# Fitting a helical minibinder to a halobacterial lyase/dioxygenase

The surface our binder covers is mostly a spread of beta strands, lined with aromatic and polar side chains and bordered by loops and a short helix. It belongs to a lyase/dioxygenase from Halobacteria.

Target sequence: MISPNAFFHVALKVPDVGEAVAFYREHLNGDLIEHEQPNEEATGATAVEHAALMVGDKHLYVFDRAPYEAAGLVDELPYGVLHFGYTVDDVDAAVADLADDVSFVMEPTVFGDLKVAFFEDPAGTRIELLEYVD

Starting binder: NKEILEIIQEMYDVMKEILEGGKPDPELVKKLNELFEELKELVKKNKDKISEVLKFYLHEFLSFYAPVQRWIKEHQ

This is the structural model for those sequences.
Amino acid sequence: MISPNAFFHVALKVPDVGEAVAFYREHLNGDLIEHEQPNEEATGATAVEHAALMVGDKHLYVFDRAPYEAAGLVDELPYGVLHFGYTVDDVDAAVADLADDVSFVMEPTVFGDLKVAFFEDPAGTRIELLEYVD
Amino acid sequence: NKEILEIIQEMYDVMKEILEGGKPDPELVKKLNELFEELKELVKKNKDKISEVLKFYLHEFLSFYAPVQRWIKEHQ
Repeated sequence: MISPNAFFHVALKVPDVGEAVAFYREHLNGDLIEHEQPNEEATGATAVEHAALMVGDKHLYVFDRAPYEAAGLVDELPYGVLHFGYTVDDVDAAVADLADDVSFVMEPTVFGDLKVAFFEDPAGTRIELLEYVD
Repeated sequence: NKEILEIIQEMYDVMKEILEGGKPDPELVKKLNELFEELKELVKKNKDKISEVLKFYLHEFLSFYAPVQRWIKEHQ
């Protein structure tokens, strides 16, 4: 059994990124970190408007489409949760513990200052485990 | 960073071709794996320069890359 340290983030698909940003800033005291607008020439996965906020000391990421959706790899996704994540002390240990009990778990991978692994719960919800590495 | 986004676009294109083929073409799988190693190296080199939005754009990429790799293993 692995005990997460903390909830880290949620990524959402929303109908309108600007309206979502305004909502979280106005009603939940969210702090906008950055808002990325695709340029007119953007295509595929780069034609995605998205933003990063801090809300209640947790990361909130909003997308008007998932990048893989915009790239044409999946049919249109419903609005709502794309994935969420927890910090853990040891992603390698967490993956070893999960491997027999989930339909799939990712090989732990270092990206920048994080080691991460994705898995799906029994309902197919995509969950990320994150460990800070130096 | 435009170079990171270009690799991600290419990786999405390769994954699309792999999935549309119905079974993984070994040359496309090799190309996908090489691009992923290149992506990891670029992210490592630029970790202090990657914006928060690009960082979590990358994590959303990983969230799809992972099940594609599972699909590849199951169909080899």

The binder has 76 residues in three helices. Helix 3 lies across the strands, helix 1 meets the target's short helix and nearby loops, and helix 2 rests on target F111. Every structure and binding outcome here is computed, with nothing measured in a lab. Each variant is compared with the baseline, the best design so far, and mutations always refer to the binder.

## 1. V53T

Q: Binder V53, in helix 3, packs against target E34, A51 and A52. Is V53T a predicted gain, loss or neutral change for binding?

A: Neutral, so the baseline stays. T53 touches target E34, E36, H50 and A51, with backbone hydrogen bonds to E34 and H50. Threonine is shaped much like valine, which probably explains the tolerance.

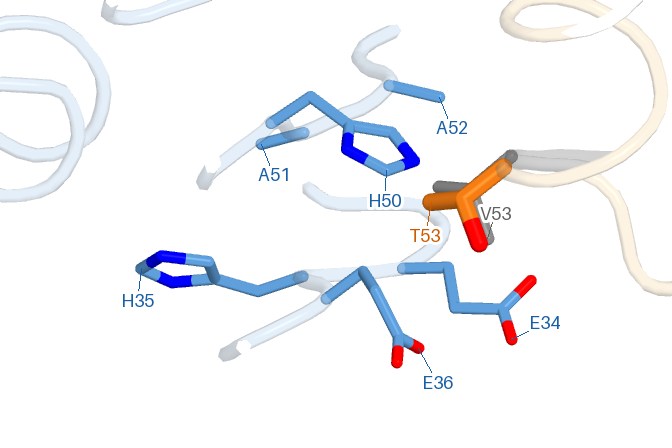
V53T beside target E34, H50 and A51, with the old side chain gray, the new one orange and target residues blue. Throughout, dashed lines are the polar contacts of just the one model drawn; some don't hold up in repeat predictions, and the text doesn't count them.

## 2. F36M/K55S/F56L

Q: Binder F36, in helix 2, packs on target T109 and F111. In helix 3, K55 forms a salt bridge with target D113, and F56 contacts target F8, H9 and Y61. Could F36M/K55S/F56L tighten the predicted hold?

A: No, the hold is looser. M36 keeps only target F111, S55 has no steady partner, and L56 shifts toward target H50, A52 and F63 while retaining Y61. Any of these could contribute.

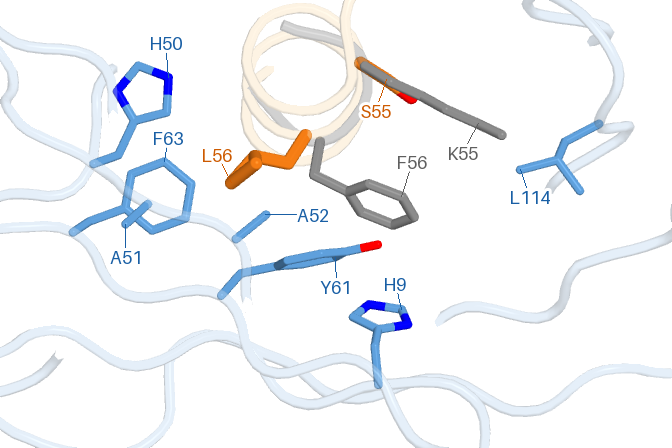
F56L and K55S with target H9, H50, Y61 and F63.

## 3. Q9V/F56Y/L62M

Q: Binder Q9, in helix 1, hydrogen-bonds to the target backbone at T43 and A45. F56 sits against target F8, H9 and Y61, and L62 against target F111 and F118. What happens to predicted affinity with Q9V/F56Y/L62M?

A: It falls. Y56 hydrogen-bonds to target H59 and Y61, and M62 adds target M106, but valine's side chain cannot replace Q9's bonds. That loss may matter, though it is not tested alone.

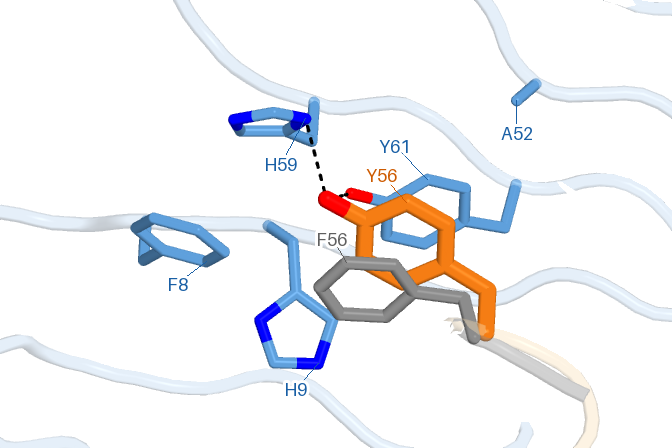
F56Y among target F8, H9, H59 and Y61.

## 4. K55D

Q: Binder K55 pairs with target D113, and K55D reverses its charge. Does the model have this variant gaining or losing affinity?

A: Neither, and the baseline stands. D55 makes no lasting target contact. The salt bridge appears dispensable, as solvent-exposed charge pairs often are.

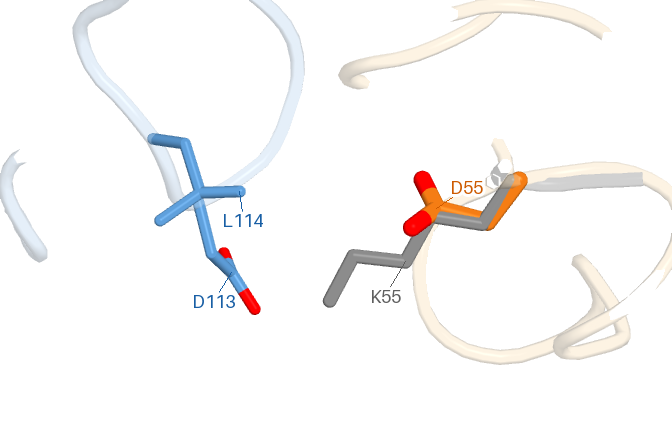
K55D near target D113 and L114.

## 5. Y12H/V53L/F64L

Q: Binder Y12, in helix 1, nestles among target A45, P67, Y68, A71 and L73. In helix 3, F64 shares target Y68 and L73 and adds V74, while V53 meets target E34, A51 and A52. Is Y12H/V53L/F64L a computed gain, loss or neutral change?

A: A large loss. The model cannot place this binder reliably, so its contacts are unknown. Shrinking both aromatics on one hydrophobic patch is a plausible cause, but V53L may contribute.

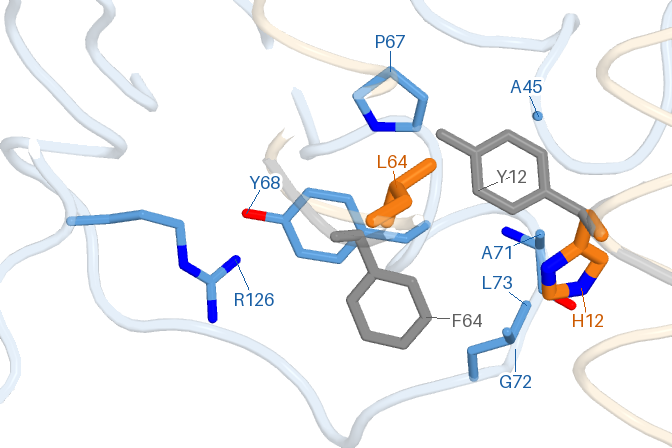
Y12H and F64L, laid onto the baseline's pose, near target P67, Y68 and L73.

## 6. E52G/V53H/E60D

Q: In helix 3, binder E52 hydrogen-bonds to target H59 and Y61, E60 does so to target Y68 and H83, and V53 rests by target E34. Could E52G/V53H/E60D give a tighter modelled hold?

A: No, a far looser one. G52 only grazes target Y61, H53 touches target E34 and H50, and the shorter D60 reaches target P67 and H83 without hydrogen bonding. Losing both glutamates' bonds together probably hurts.

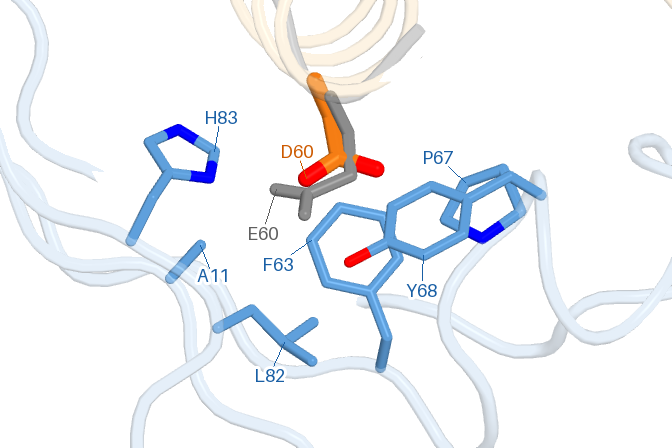
E60D with target F63, P67, Y68 and H83.

## 7. L5F/L39K/E52Q

Q: Binder L5, in helix 1, brushes target T46. L39, in helix 2, packs on target F111, and E52 bonds to target H59 and Y61. How does predicted affinity respond to L5F/L39K/E52Q?

A: It falls sharply. F5 settles on target T46, but Q52 gives up those bonds and lies against target E34. K39 leaves target F111, as do binder F36 and K40. Either disruption could explain the drop.

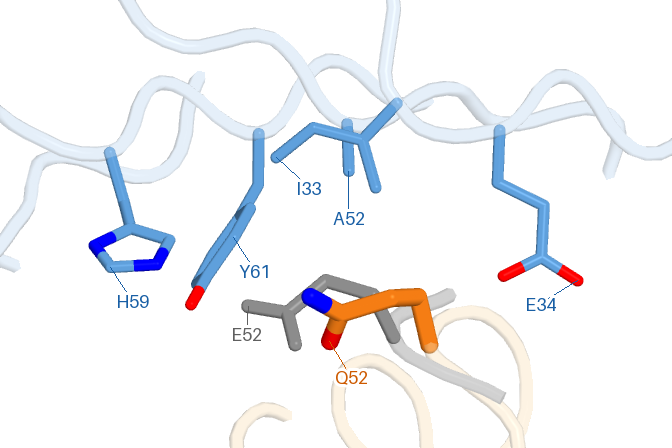
E52Q near target E34, H59 and Y61.

## 8. E60L

Q: Binder E60 sits among target F63, P67 and L82 and hydrogen-bonds to target Y68 and H83. Is E60L expected to gain or lose affinity?

A: It loses affinity. L60 keeps most of the packing but forms neither bond. Despite its greasy walls, this pocket seems to need a partner for its polar groups.

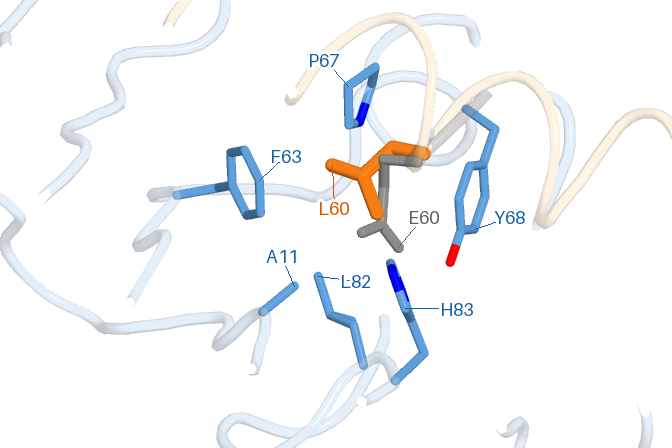
E60L surrounded by target F63, Y68, L82 and H83.

## 9. F64D

Q: Binder F64 covers target Y68, L73 and V74. How would you label F64D for predicted binding: gain, loss or neutral?

A: Loss. D64 touches target Y68 and hydrogen-bonds to its backbone, but abandons L73 and V74. A small charged group is probably a poor cover for these hydrophobic side chains.

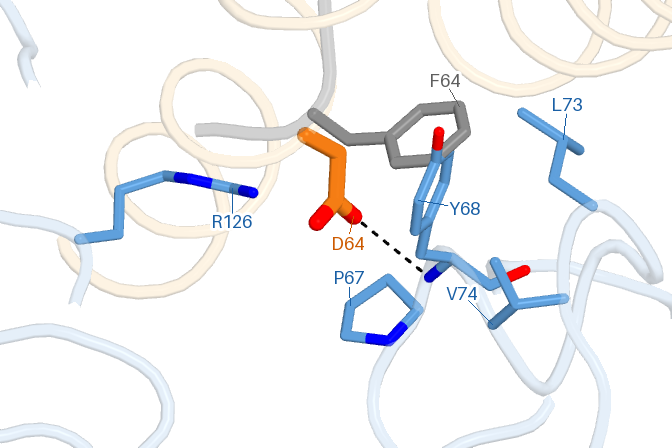
F64D beside target Y68, L73 and V74.

## 10. L39V

Q: Binder L39 leans on target F111. Might L39V strengthen the computed grip?

A: No, the grip stays similar and the baseline is kept. V39 still reaches target F111, suggesting that a smaller hydrophobic residue suffices.

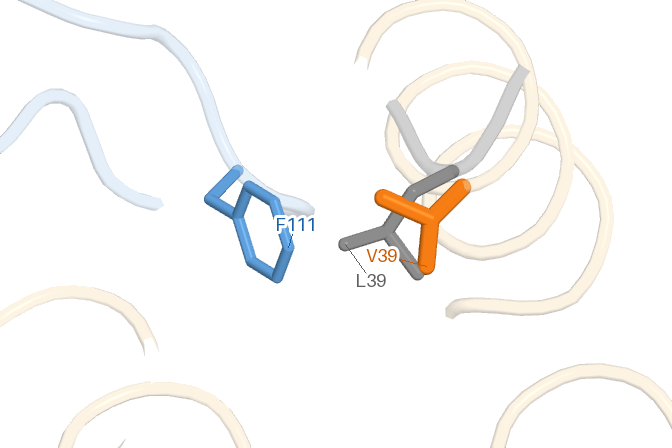
L39V next to target F111.

## 11. L5N/V53Y/F64M

Q: Binder L5 skims target T46, V53 contacts target E34, A51 and A52, and F64 covers target Y68, L73 and V74. What does L5N/V53Y/F64M do to predicted affinity?

A: Affinity falls. N5 packs on target T46, and M64 keeps F64's partners. Y53 meets target E34 and H50 but loses both alanines, so its bulk is one possible cause.

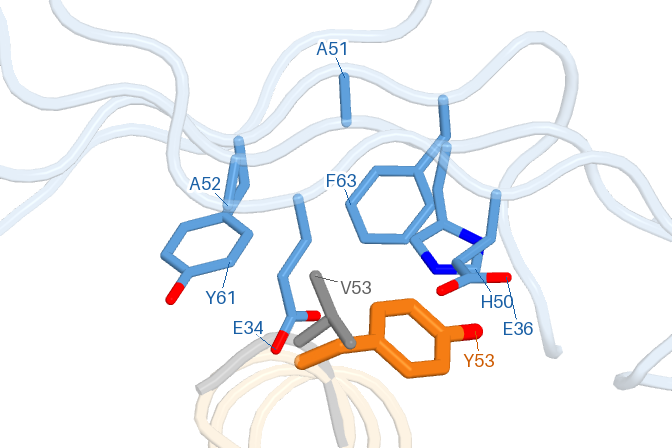
V53Y with target E34, H50, A51 and A52.

## 12. F56G

Q: Binder F56 presses on target F8, H9 and Y61, and F56G removes its side chain. Does predicted affinity go up or down?

A: Up, and this variant becomes the baseline. G56 hardly contacts the target, but binder E52 gains packing on target A52 and H59, and V53 on target E36. Glycine usually destabilizes helices, yet here removing the ring may let helix 3 seat more comfortably.

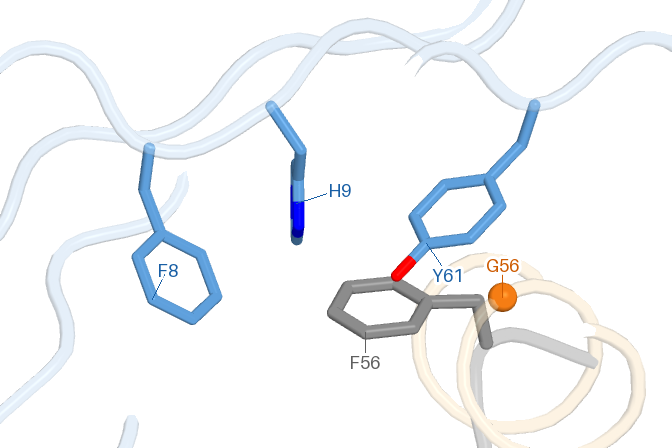
F56G opposite target F8, H9 and Y61.

## 13. Q9H/L19Y/H59L

Q: Binder Q9 bonds to the backbone of target A45, and L19, also in helix 1, grazes target L73. Binder H59, in helix 3, touches target H9 and hydrogen-bonds to target E128. Is Q9H/L19Y/H59L a modelled gain, loss or neutral change?

A: A large loss. Binder H9 and Y19 make only glancing contacts, and L59 keeps target H9 but loses E128. The missing hydrogen bonds are likely contributors, though their effects cannot be separated.

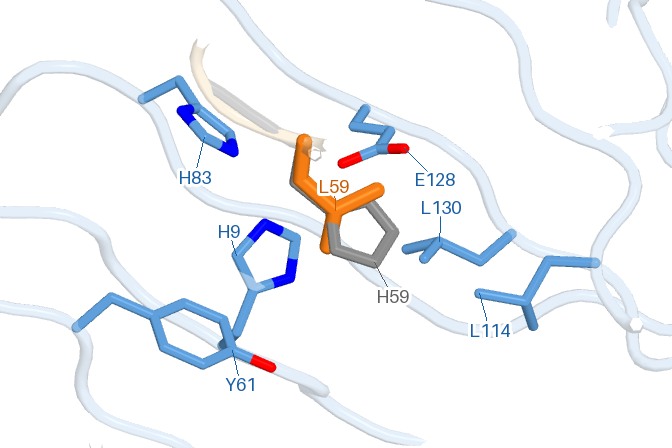
H59L near target H9, H83 and E128.

## 14. L5K/Y12F/A66S

Q: Binder L5 brushes target T46, Y12 fills the patch around target Y68 and L73, and binder A66, in helix 3, meets target F104 and M106. Could L5K/Y12F/A66S tighten the predicted hold?

A: Yes, and all three mutations join F56G in the baseline. K5 forms a salt bridge with target E36 and a hydrogen bond with target H50, while F12 and S66 keep their predecessors' partners. Lysine's reach and charge offer an appealing explanation, but no variant isolates it.

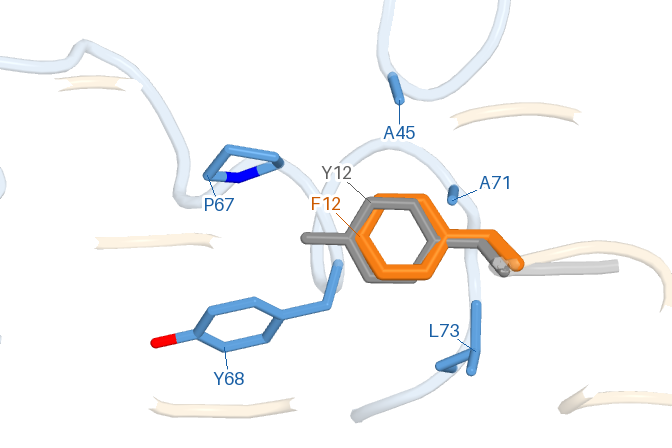
Y12F against target A45, P67, Y68, A71 and L73.

## 15. E52H/V53I/P67N

Q: Binder E52 bonds to target H59 and Y61, V53 fits between target E34, E36 and H50 to A52, and binder P67, in helix 3, lies lightly against target F104 and R126. Where does computed affinity go with E52H/V53I/P67N?

A: It falls. I53 adds target H35 and N67 bonds to target R126. However, H52 loses the bond to target Y61, and binder R70 comes close to the like-charged target R126. These costs may outweigh the additions.

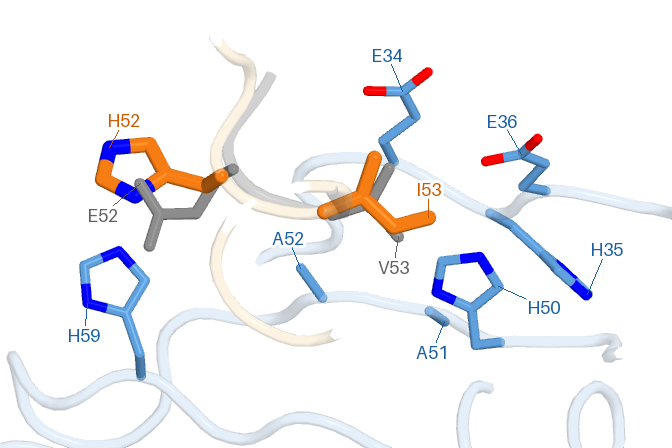
V53I and E52H with target E34, H35, H50 and H59.

## 16. V53F

Q: Binder V53 packs on target E34, E36, H50, A51 and A52, with a backbone hydrogen bond to H50. Is V53F predicted to gain or lose affinity?

A: It loses affinity. F53 keeps the same neighbors but not the hydrogen bond, and binder E52 slips off target I33 and A52. The ring probably crowds this shallow site.

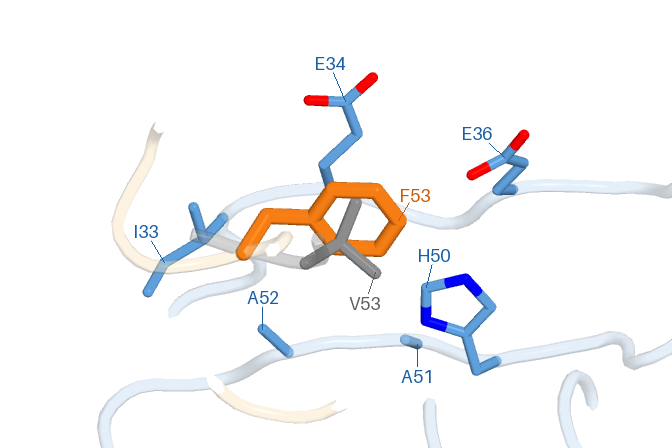
V53F among target E34, E36, H50 and A52.

## What this target wants

The best design is variant 14, carrying L5K/Y12F/F56G/A66S. Its interface is modelled with confidence, and its predicted binding is far better than the starting binder's.

Final binder: NKEIKEIIQEMFDVMKEILEGGKPDPELVKKLNELFEELKELVKKNKDKISEVLKGYLHEFLSFYSPVQRWIKEHQ

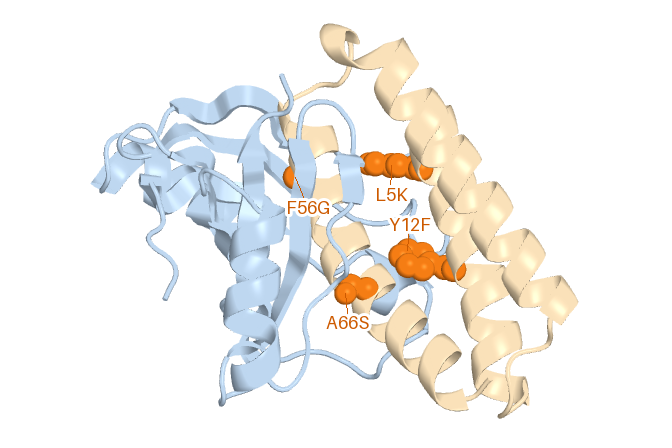
The final complex, with the target pale blue, the binder pale orange and the mutated side chains as orange spheres.

The predictions favor a helix 3 that lies close to the strands, with glycine at binder position 56 and a compact residue such as valine or threonine at 53. They also favor its polar contacts: E60 with target Y68 and H83 and, on evidence from combined mutations, E52 with target H59 and Y61 and binder H59 with target E128.

Around that center, the preferred design has aromatics at 12 and 64 over target Y68 and L73, and hydrophobic residues at 36, 39 and 62 against target F111. Helix 1 adds Q9 at the backbone of target A45 and K5 at target E36, although neither is tested alone. The charge at 55 appears to matter little.

The changes to avoid, by these predictions, are bulk at 53, a hydrophobic replacement for E60, and acidic charge at 64. Charge at 39 is suspect too.